Side-chain recognition between a nanobody and ribosomal protein L7/L12

The target was the Streptomyces 50S ribosomal protein L7/L12, or possibly one domain of it, with the sequence: MTVEYLIAICDDIPHDVLLIAPGPDPLAVAQAVRRLSGLSLWRSKLLVDQAPVVILECIPEDAATLAATALREAGAKAEVRQQPQ

The binder was a nanobody (VHH), which began as: QVQLVESGGGLVQPGRSLRLSCAASGYLVDVRARAWYRQAPGKQRELVASISRLGYTRYADSVKGRFTISRDNGKNTVYLQMNSLKPEDTAVYYCNVGGREYWGQGTQVTVSS

Backbone model:
Amino acid sequence: MTVEYLIAICDDIPHDVLLIAPGPDPLAVAQAVRRLSGLSLWRSKLLVDQAPVVILECIPEDAATLAATALREAGAKAEVRQQPQ
Amino acid sequence: QVQLVESGGGLVQPGRSLRLSCAASGYLVDVRARAWYRQAPGKQRELVASISRLGYTRYADSVKGRFTISRDNGKNTVYLQMNSLKPEDTAVYYCNVGGREYWGQGTQVTVSS
């Protein structure tokens, strides 16, 4: 019987997701923020109104990329930024 | 503006446990990433653990398997459960919002016989 151990890999470099501008449909963007963050629609709308603003902090790159894509599909301008080490 | 209040530090023997708490208040603080840092005398402040709004966690190698970060978004509070404490865990522990922006005043943890 062979036993393989999975060696834990150090955490990925964390990324942030920025909402730069909500675009022509801020309510659609707020709904996307709600789905991505788990905030209520009310709090999501408050956050969208603060653009440019960080929507998600300290998440893995692939999660950040998916989130930015969802914001862009809702009509927003969004960026993924790597946190400085 | 964000205000942070740490509690739960103290003097404990090696092998024992402590639980730190950090209550936060401020505009939309519940969306922010939360973290614990520590600073021992003569050393640089180092990240101990962080947790995102979504629950993604990161730990320093020196504490993996012994410390657990958690958060209660309804109370805007983050916790650090510190098990199997060692003398090298002795430090002032600071809670943090935003990685670089807001810091608590710190709570002393001392692990000594």
């Amino acid at each position: 019987m062979t036993v393989e151990y999975l060696i834990a890999i150090c955490d990925d470099i964390p990324h942030d997701v920025l909402l730069i501008a909500p675009g022509p449909d801020p309510l659609a963007v707020a709904q996307a923020v709600r789905r991505l963050s788990g905030l209520s629609l009310w709090r999501s709308k408050l956050l969208v109104d603060q653009a440019p603003v960080v929507i998600l902090e300290c998440i893995p790159e692939d999660a950040a990329t998916l989130a930015a894509t969802a914001l862009r599909e809702a009509g927003a301008k969004a960026e993924v930024r790597q946190q400085p080490q | 503006q964000v205000q942070l209040v740490e509690s739960g530090g103290g003097l404990v023997q090696p092998g024992r446990s402590l639980r730190l708490s950090c209550a936060a208040s401020g505009y939309l603080v519940d969306v922010r990433a939360r973290a614990w840092y520590r600073q021992a005398p003569g050393k640089q402040r180092e990240l101990v653990a962080s947790i995102s709004r979504l629950g993604y966690t990161r730990y320093a190698d020196s504490v993996k398997g012994r410390f657990t970060i958690s958060r209660d978004n309804g109370k805007n509070t983050v916790y650090l459960q510190m098990n199997s404490l060692k003398p090298e865990d002795t430090a002032v522990y600071y809670c943090n919002v935003g990685g670089r922006e807001y810091w608590g005043q710190g709570t002393q943890v001392t692990v000594s016989s």

Residues are numbered sequentially along each chain, without an antibody numbering scheme. At the starting site, the binder's CDR1 loop met target Leu39, the helical residues Arg43, Leu47 and Gln50, and the strand residues Glu57 and Cys58. CDR2 lay against target Ser37 to Leu39 and parts of the stretch from Leu56 to Pro60, and reached a loop bearing Asp12 and Pro14. All structures and binding effects described here were computed, and none was measured in an experiment. Each variant was made from, and compared with, the best design so far, called the parent.

The CDR3 mutation G99S was predicted to be beneficial. Gly99 had made no persistent contact, whereas serine grazed target Gln83. A small hydroxyl group suits a neighbouring amide, although the contact was so light that reduced loop flexibility may also have contributed. This variant became the parent.

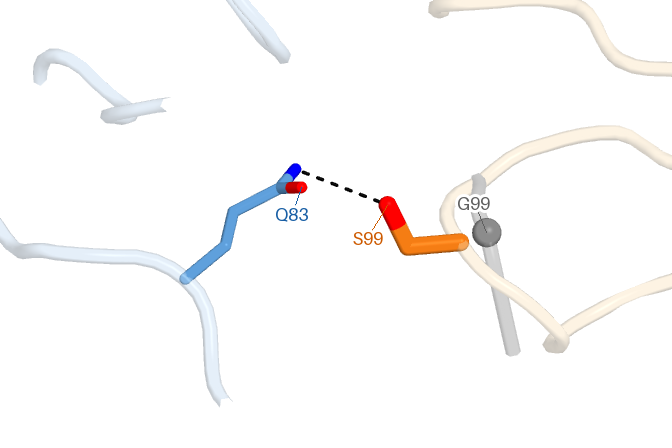
G99S beside target Gln83, with the old side chain in gray, the new one in orange and target residues in blue. Each close-up shows one of several predicted models, with close polar atoms joined by dashes; the description keeps to bonds found in a majority of the models.

In CDR1, V31I was predicted to be neutral, and the parent was kept. Valine and isoleucine both rested against target Leu39 and Leu47. This hydrophobic patch apparently had room for another carbon but offered little in return for it.

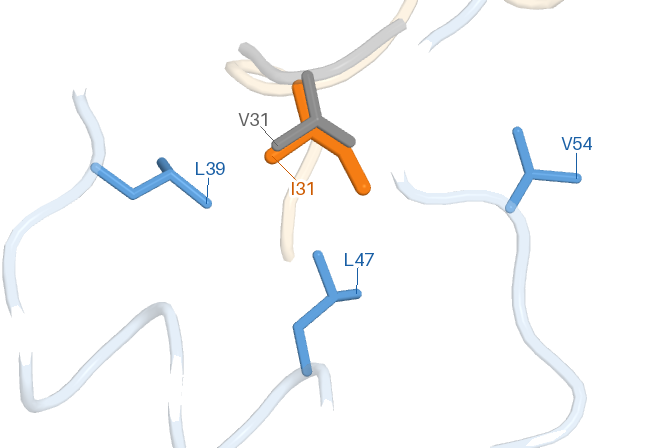
V31I with target Leu39, Leu47 and Val54.

D30I gave a predicted loss. Binder Asp30 had formed a salt bridge with target Arg43, while isoleucine only brushed that arginine and nearby Leu39. Such marginal nonpolar contact probably could not replace the charge pair.

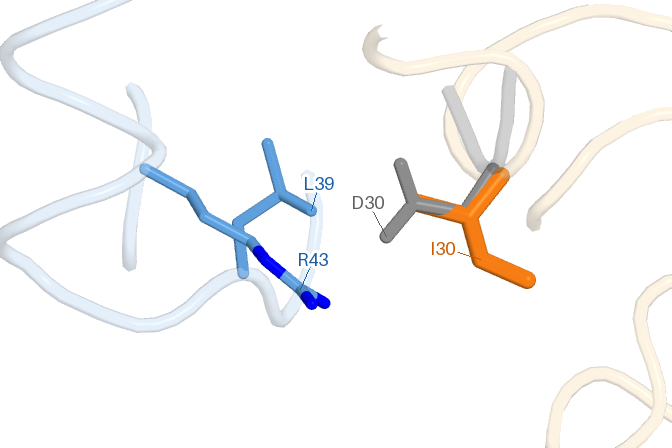
D30I near target Leu39 and Arg43.

The CDR2 mutation S52R was predicted to be severely damaging. Binder Ser52 had sat against target Cys58, but with arginine the complex could not be modelled reliably. The long, charged side chain may have been too large for the space, though no dependable contacts were available to confirm this.

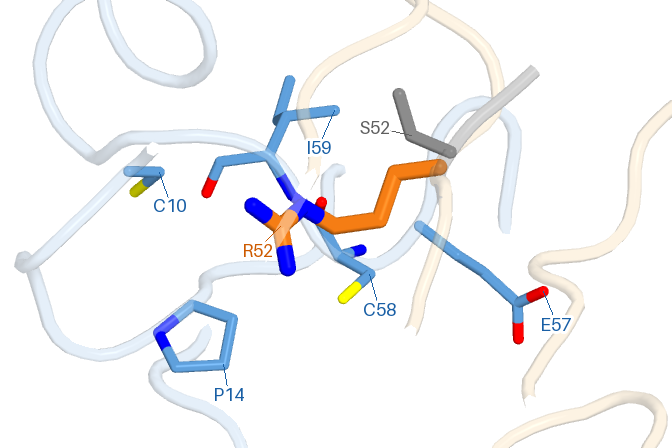
S52R laid onto the parent's pose, with target Cys10, Pro14 and Glu57 to Ile59.

R53N was predicted to be deleterious. Binder Arg53 had hydrogen-bonded to the backbone of target Ser37 and Gly38 and lain along Leu39. Asparagine merely skimmed target Ser37, Ile55 and Leu56. It can also donate hydrogen bonds, but it presumably lacked both the reach of arginine and the aliphatic stem that suited the leucine.

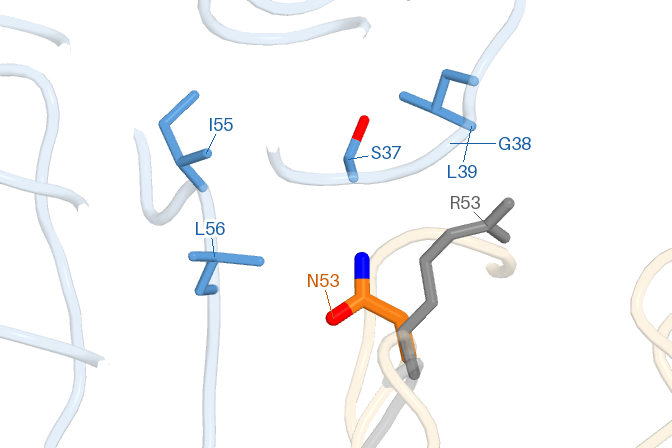
R53N with target Ser37, Gly38, Leu39, Ile55 and Leu56.

A large predicted loss followed from Y56I. Binder Tyr56 had covered target Ile59 and Pro60, and the variant had no trustworthy placement on the target. Aromatic rings stack well against proline, so the flat shape of tyrosine may have mattered more than hydrophobicity alone.

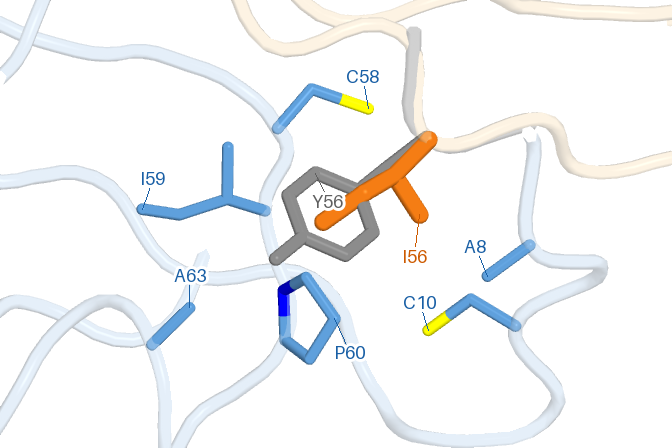
Y56I superimposed on the parent's pose, near target Cys10, Ile59 and Pro60.

T57M was predicted to be strongly advantageous. Binder Thr57 had been only loosely in touch with target Ile7 and Cys10. Methionine settled against target Ile9, and its backbone hydrogen-bonded to that of target Ala8 and Cys10. Binder Arg58 also gained a salt bridge to target Asp12, and binder Tyr59 met target Ile9, although binder Arg53 lost its bond to target Gly38. Since threonine has the same backbone groups, methionine probably acted indirectly, its flexible nonpolar side chain drawing the main chains into register. The variant, carrying G99S/T57M, became the parent.

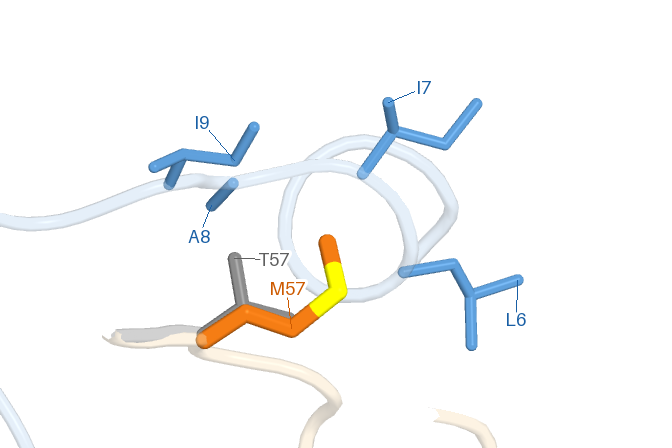
T57M alongside target Leu6, Ile7, Ala8 and Ile9.

For S50R, the prediction was a large loss. Binder Ser50 had scarcely reached target Cys58, and arginine made fuller contact with it. Meanwhile, binder Arg58 gained a hydrogen bond to the backbone of target Cys10 but lost its salt bridge to Asp12. The added bulk may have disturbed a neighbour that was already well placed.

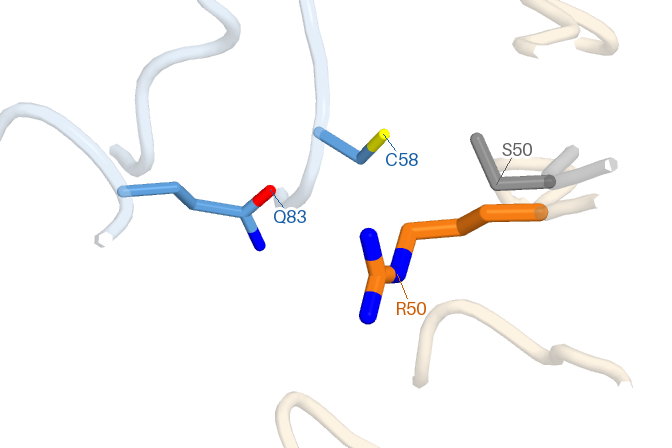
S50R with target Cys58 and Gln83.

R58S was predicted to be highly deleterious. Binder Arg58 had lain against target Cys10 and Pro14, hydrogen-bonded to the backbone of target Asp12 and Cys58, and paired with the Asp12 carboxylate. Serine held no lasting contact. Binder Tyr56 also parted from target Cys10, and binder Met57 lost its backbone bond to target Ala8, suggesting that the arginine had anchored the surrounding segment.

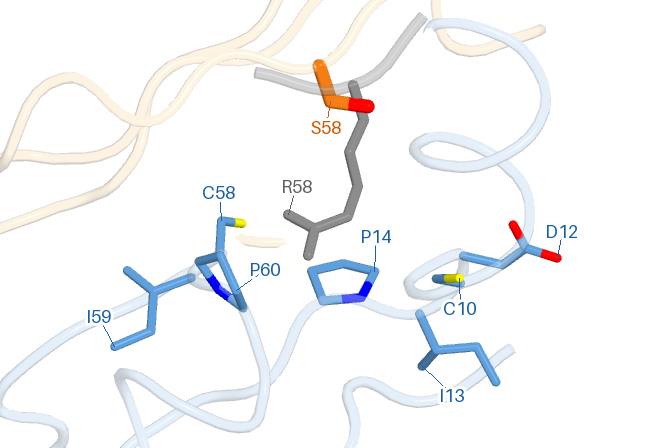
R58S among target Cys10, Asp12, Pro14 and Cys58.

R34M, in CDR1, produced a predicted gain. Neither arginine nor methionine engaged the target consistently. Elsewhere, binder Leu28 moved from target Leu47 to Val53, and binder Val31 left target Leu39. The mutation may have changed how CDR1 sat, but the contacts did not clearly explain the gain. The parent now carried G99S/T57M/R34M.

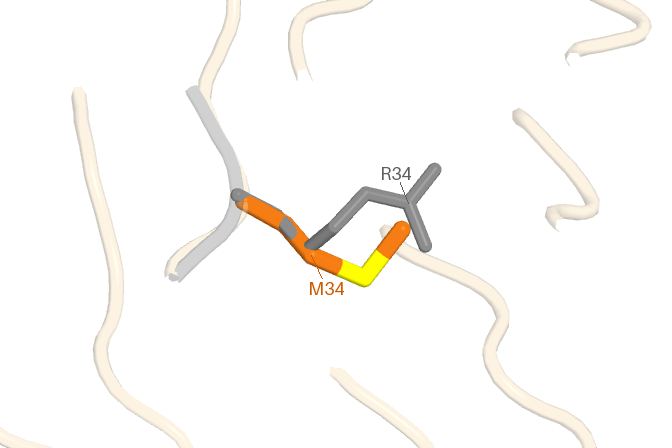
R34M, with no target residue close enough to be drawn.

L54H was predicted to be very damaging. Binder Leu54 had nestled against target Ser37 and Leu56. Histidine kept the Ser37 contact and hydrogen-bonded to the backbone of target Leu36, but gave up Leu56. Other contacts shifted too: binder Ser99 gained a hydrogen bond to target Glu57, while binder Arg53 left target Leu39 and binder Arg58 lost its salt bridge. The new polar bonds seemed a poor exchange for the fit of an aliphatic side chain.

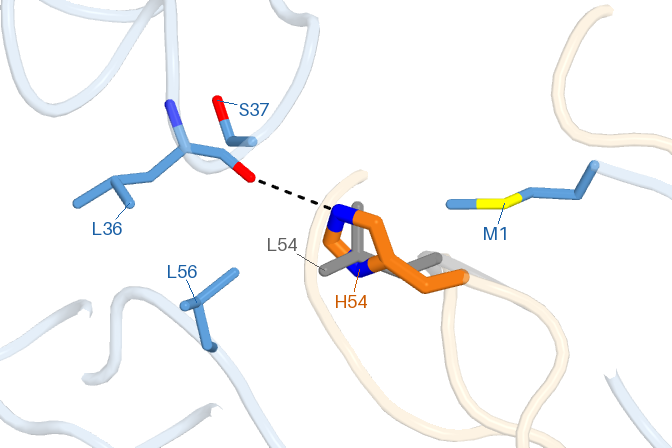
L54H with target Met1, Leu36, Ser37 and Leu56.

With Y59R came a predicted loss. Binder Tyr59 had leaned on target Ile9, whereas arginine found no stable partner. Although binder Met57 picked up target Ile7, binder Arg58 lost its salt bridge and its bond to the backbone of target Cys58. The ring probably both covered a nonpolar side chain and steadied the adjacent arginine.

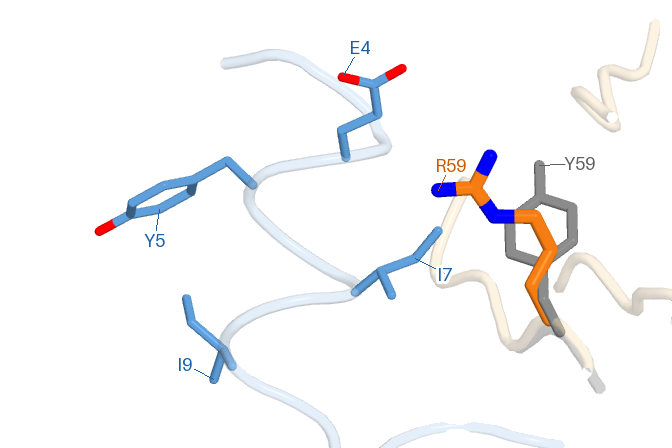
Y59R near target Glu4, Tyr5, Ile7 and Ile9.

In CDR3, G98T was predicted to be strongly deleterious. Both residues made only glancing contact with target Glu57, so the local contacts offered no explanation. Farther away, binder Val31 gained target Ile55, but binder Tyr27 and Arg32 lost their packing against target Gln50 and Val54, respectively. The hydrogen bond that binder Ser99 by then made to target Gln83 also disappeared. Glycine may have permitted a loop conformation that a branched residue could not adopt.

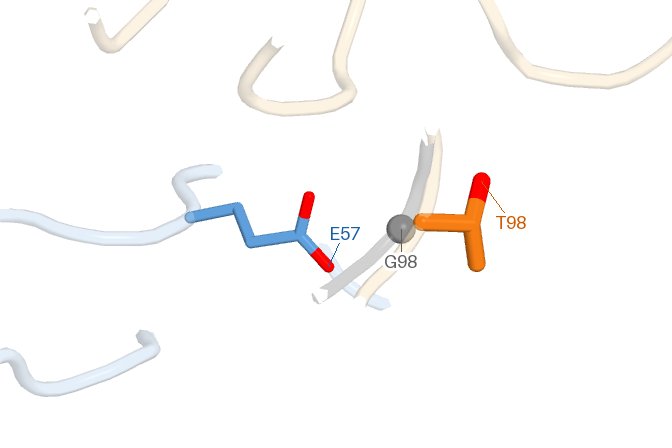
G98T beside target Glu57.

R58I led to a large predicted loss. Isoleucine preserved the contact with target Pro14 but dropped Cys10, and its side chain could form neither the hydrogen bonds nor the salt bridge of arginine. Taken with R58S, this suggested that neither a small polar group nor a hydrophobic one could stand in for a long, positively charged donor.

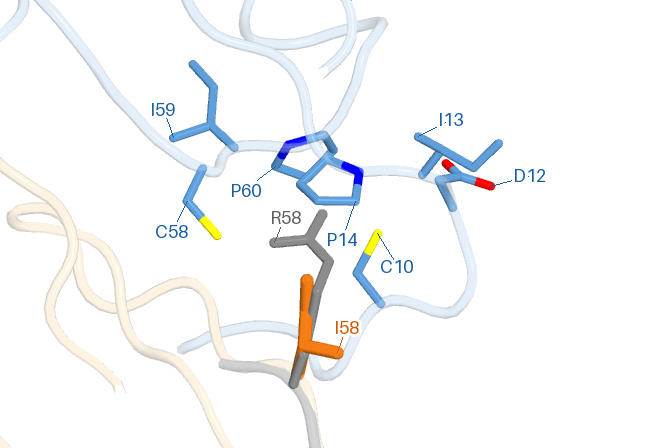
R58I among target Cys10, Asp12, Pro14 and Cys58.

The mutation S50M was predicted to be damaging. Methionine pressed on target Cys58 where serine had hardly touched it, but binder Arg32 left target Val54, binder Tyr56 left target Cys10, and the salt bridge of binder Arg58 was again lost. Because an uncharged replacement also fared poorly, size was a likely problem, with charge perhaps adding to the greater penalty of S50R.

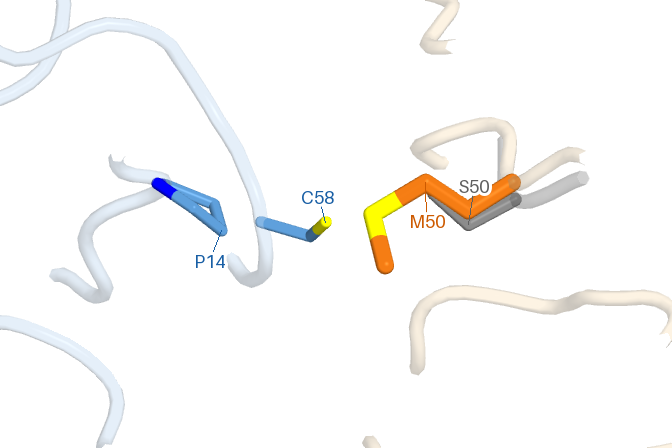
S50M with target Pro14 and Cys58.

S52G was predicted to be deleterious. In this parent, binder Ser52 lightly touched target Glu57, Cys58 and Ile59, and glycine no longer reached Ile59. Binder Ala33 lost its packing against target Cys58, while binder Arg58 lost contact with target Cys10 and its bond to the Cys58 backbone. Together with S52R, the result implied a small space that serine filled well.

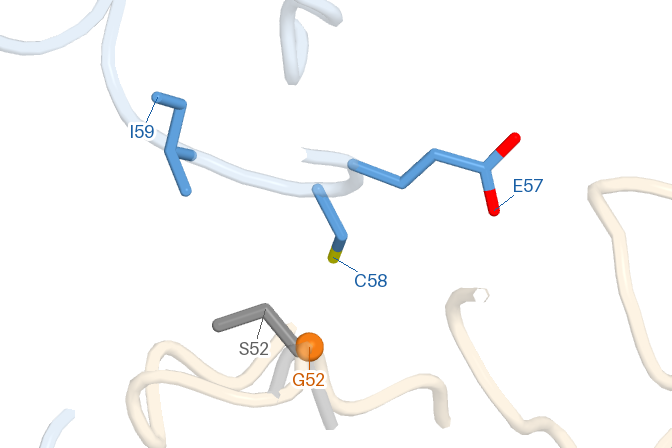
S52G beside target Glu57, Cys58 and Ile59.

V31K carried a large predicted loss. Binder Val31 had rested on target Leu47, and the lysine variant yielded no reliable binding geometry. Given that isoleucine had been tolerated, the likely difficulty was placing a long, charged side chain against a hydrophobic patch.

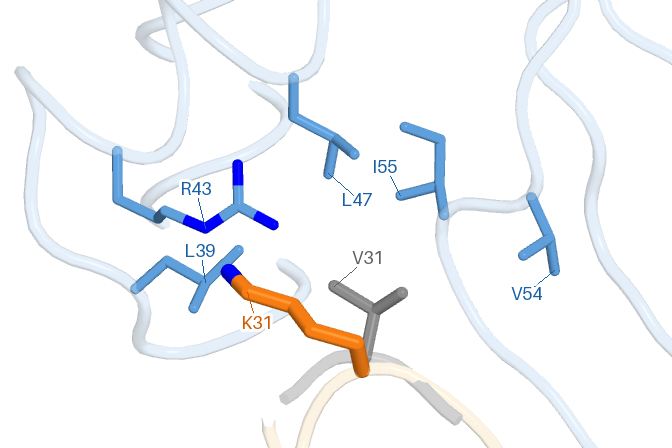
V31K laid onto the parent's pose, with target Leu39, Arg43, Leu47, Val54 and Ile55.

D30K was predicted to be severely damaging. Lysine still lay against target Arg43, but the salt bridge of aspartate was replaced by a close approach of positive charges. Binder Leu28 and Arg32 also came away from target Val53 and Val54. Repulsion would account for charge reversal costing more than the simple removal of charge in D30I.

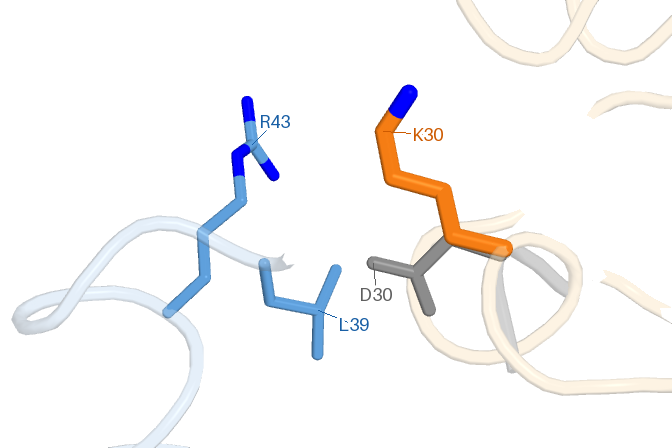
D30K near target Leu39 and Arg43.

G55R, in CDR2, was predicted to be tolerated, with no clear change, and was not carried forward. Binder Gly55 had just grazed target Ala8, whereas arginine extended to lie against target Tyr5. The position apparently had room for a long side chain, but the added contact brought no evident benefit.

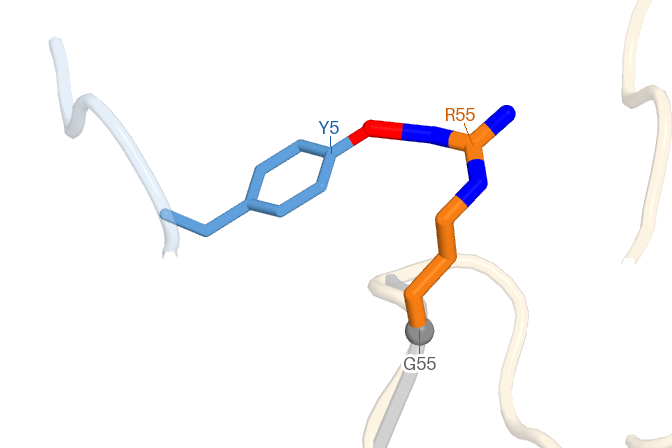
G55R beside target Tyr5.

The best design overall was R34M/T57M/G99S, which showed a large predicted gain over the start and a confidently modelled interface. Its sequence was: QVQLVESGGGLVQPGRSLRLSCAASGYLVDVRAMAWYRQAPGKQRELVASISRLGYMRYADSVKGRFTISRDNGKNTVYLQMNSLKPEDTAVYYCNVGSREYWGQGTQVTVSS

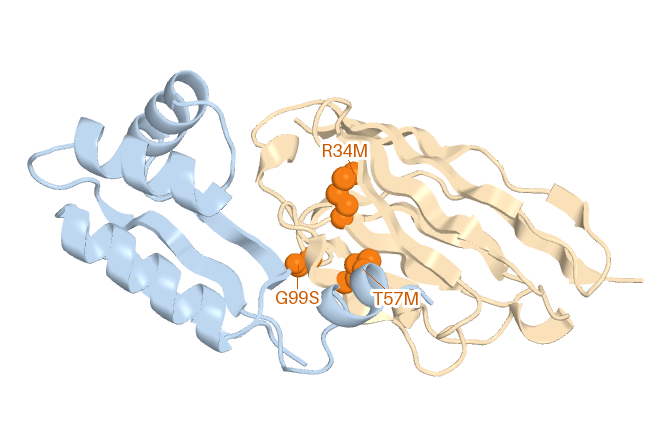
The whole final complex, with the target in pale blue, the binder in pale orange and the side chains of R34M/T57M/G99S as orange spheres.

Against this target, the predictions favored a binder whose CDR2 ran closely along target Ala8 to Pro14. Binder Met57 paired with the target backbone and shared target Ile9 with binder Tyr59, while binder Arg58 supplied length, hydrogen bonds and a positive charge for target Asp12. A salt bridge from binder framework Lys64 to target Asp11 was present but untested. The rest of CDR2 did best with arginine at 53, aliphatic leucine at 54 and aromatic tyrosine at 56. In CDR1, the preference was for an acidic residue at 30, facing target Arg43, and valine or isoleucine at 31, facing target Leu47. Methionine at binder position 34 and serine at 99 were also favored, the former without direct contact.

The predictions argued against enlarging binder Ser50, Ser52 or Gly98, removing the side chain at 52, shortening the arginines at 53 and 58, or placing positive charge at 30, 31 or 59. An extra contact was not enough in itself, and the designs they favored kept both the charge pairs and the close nonpolar fit around them.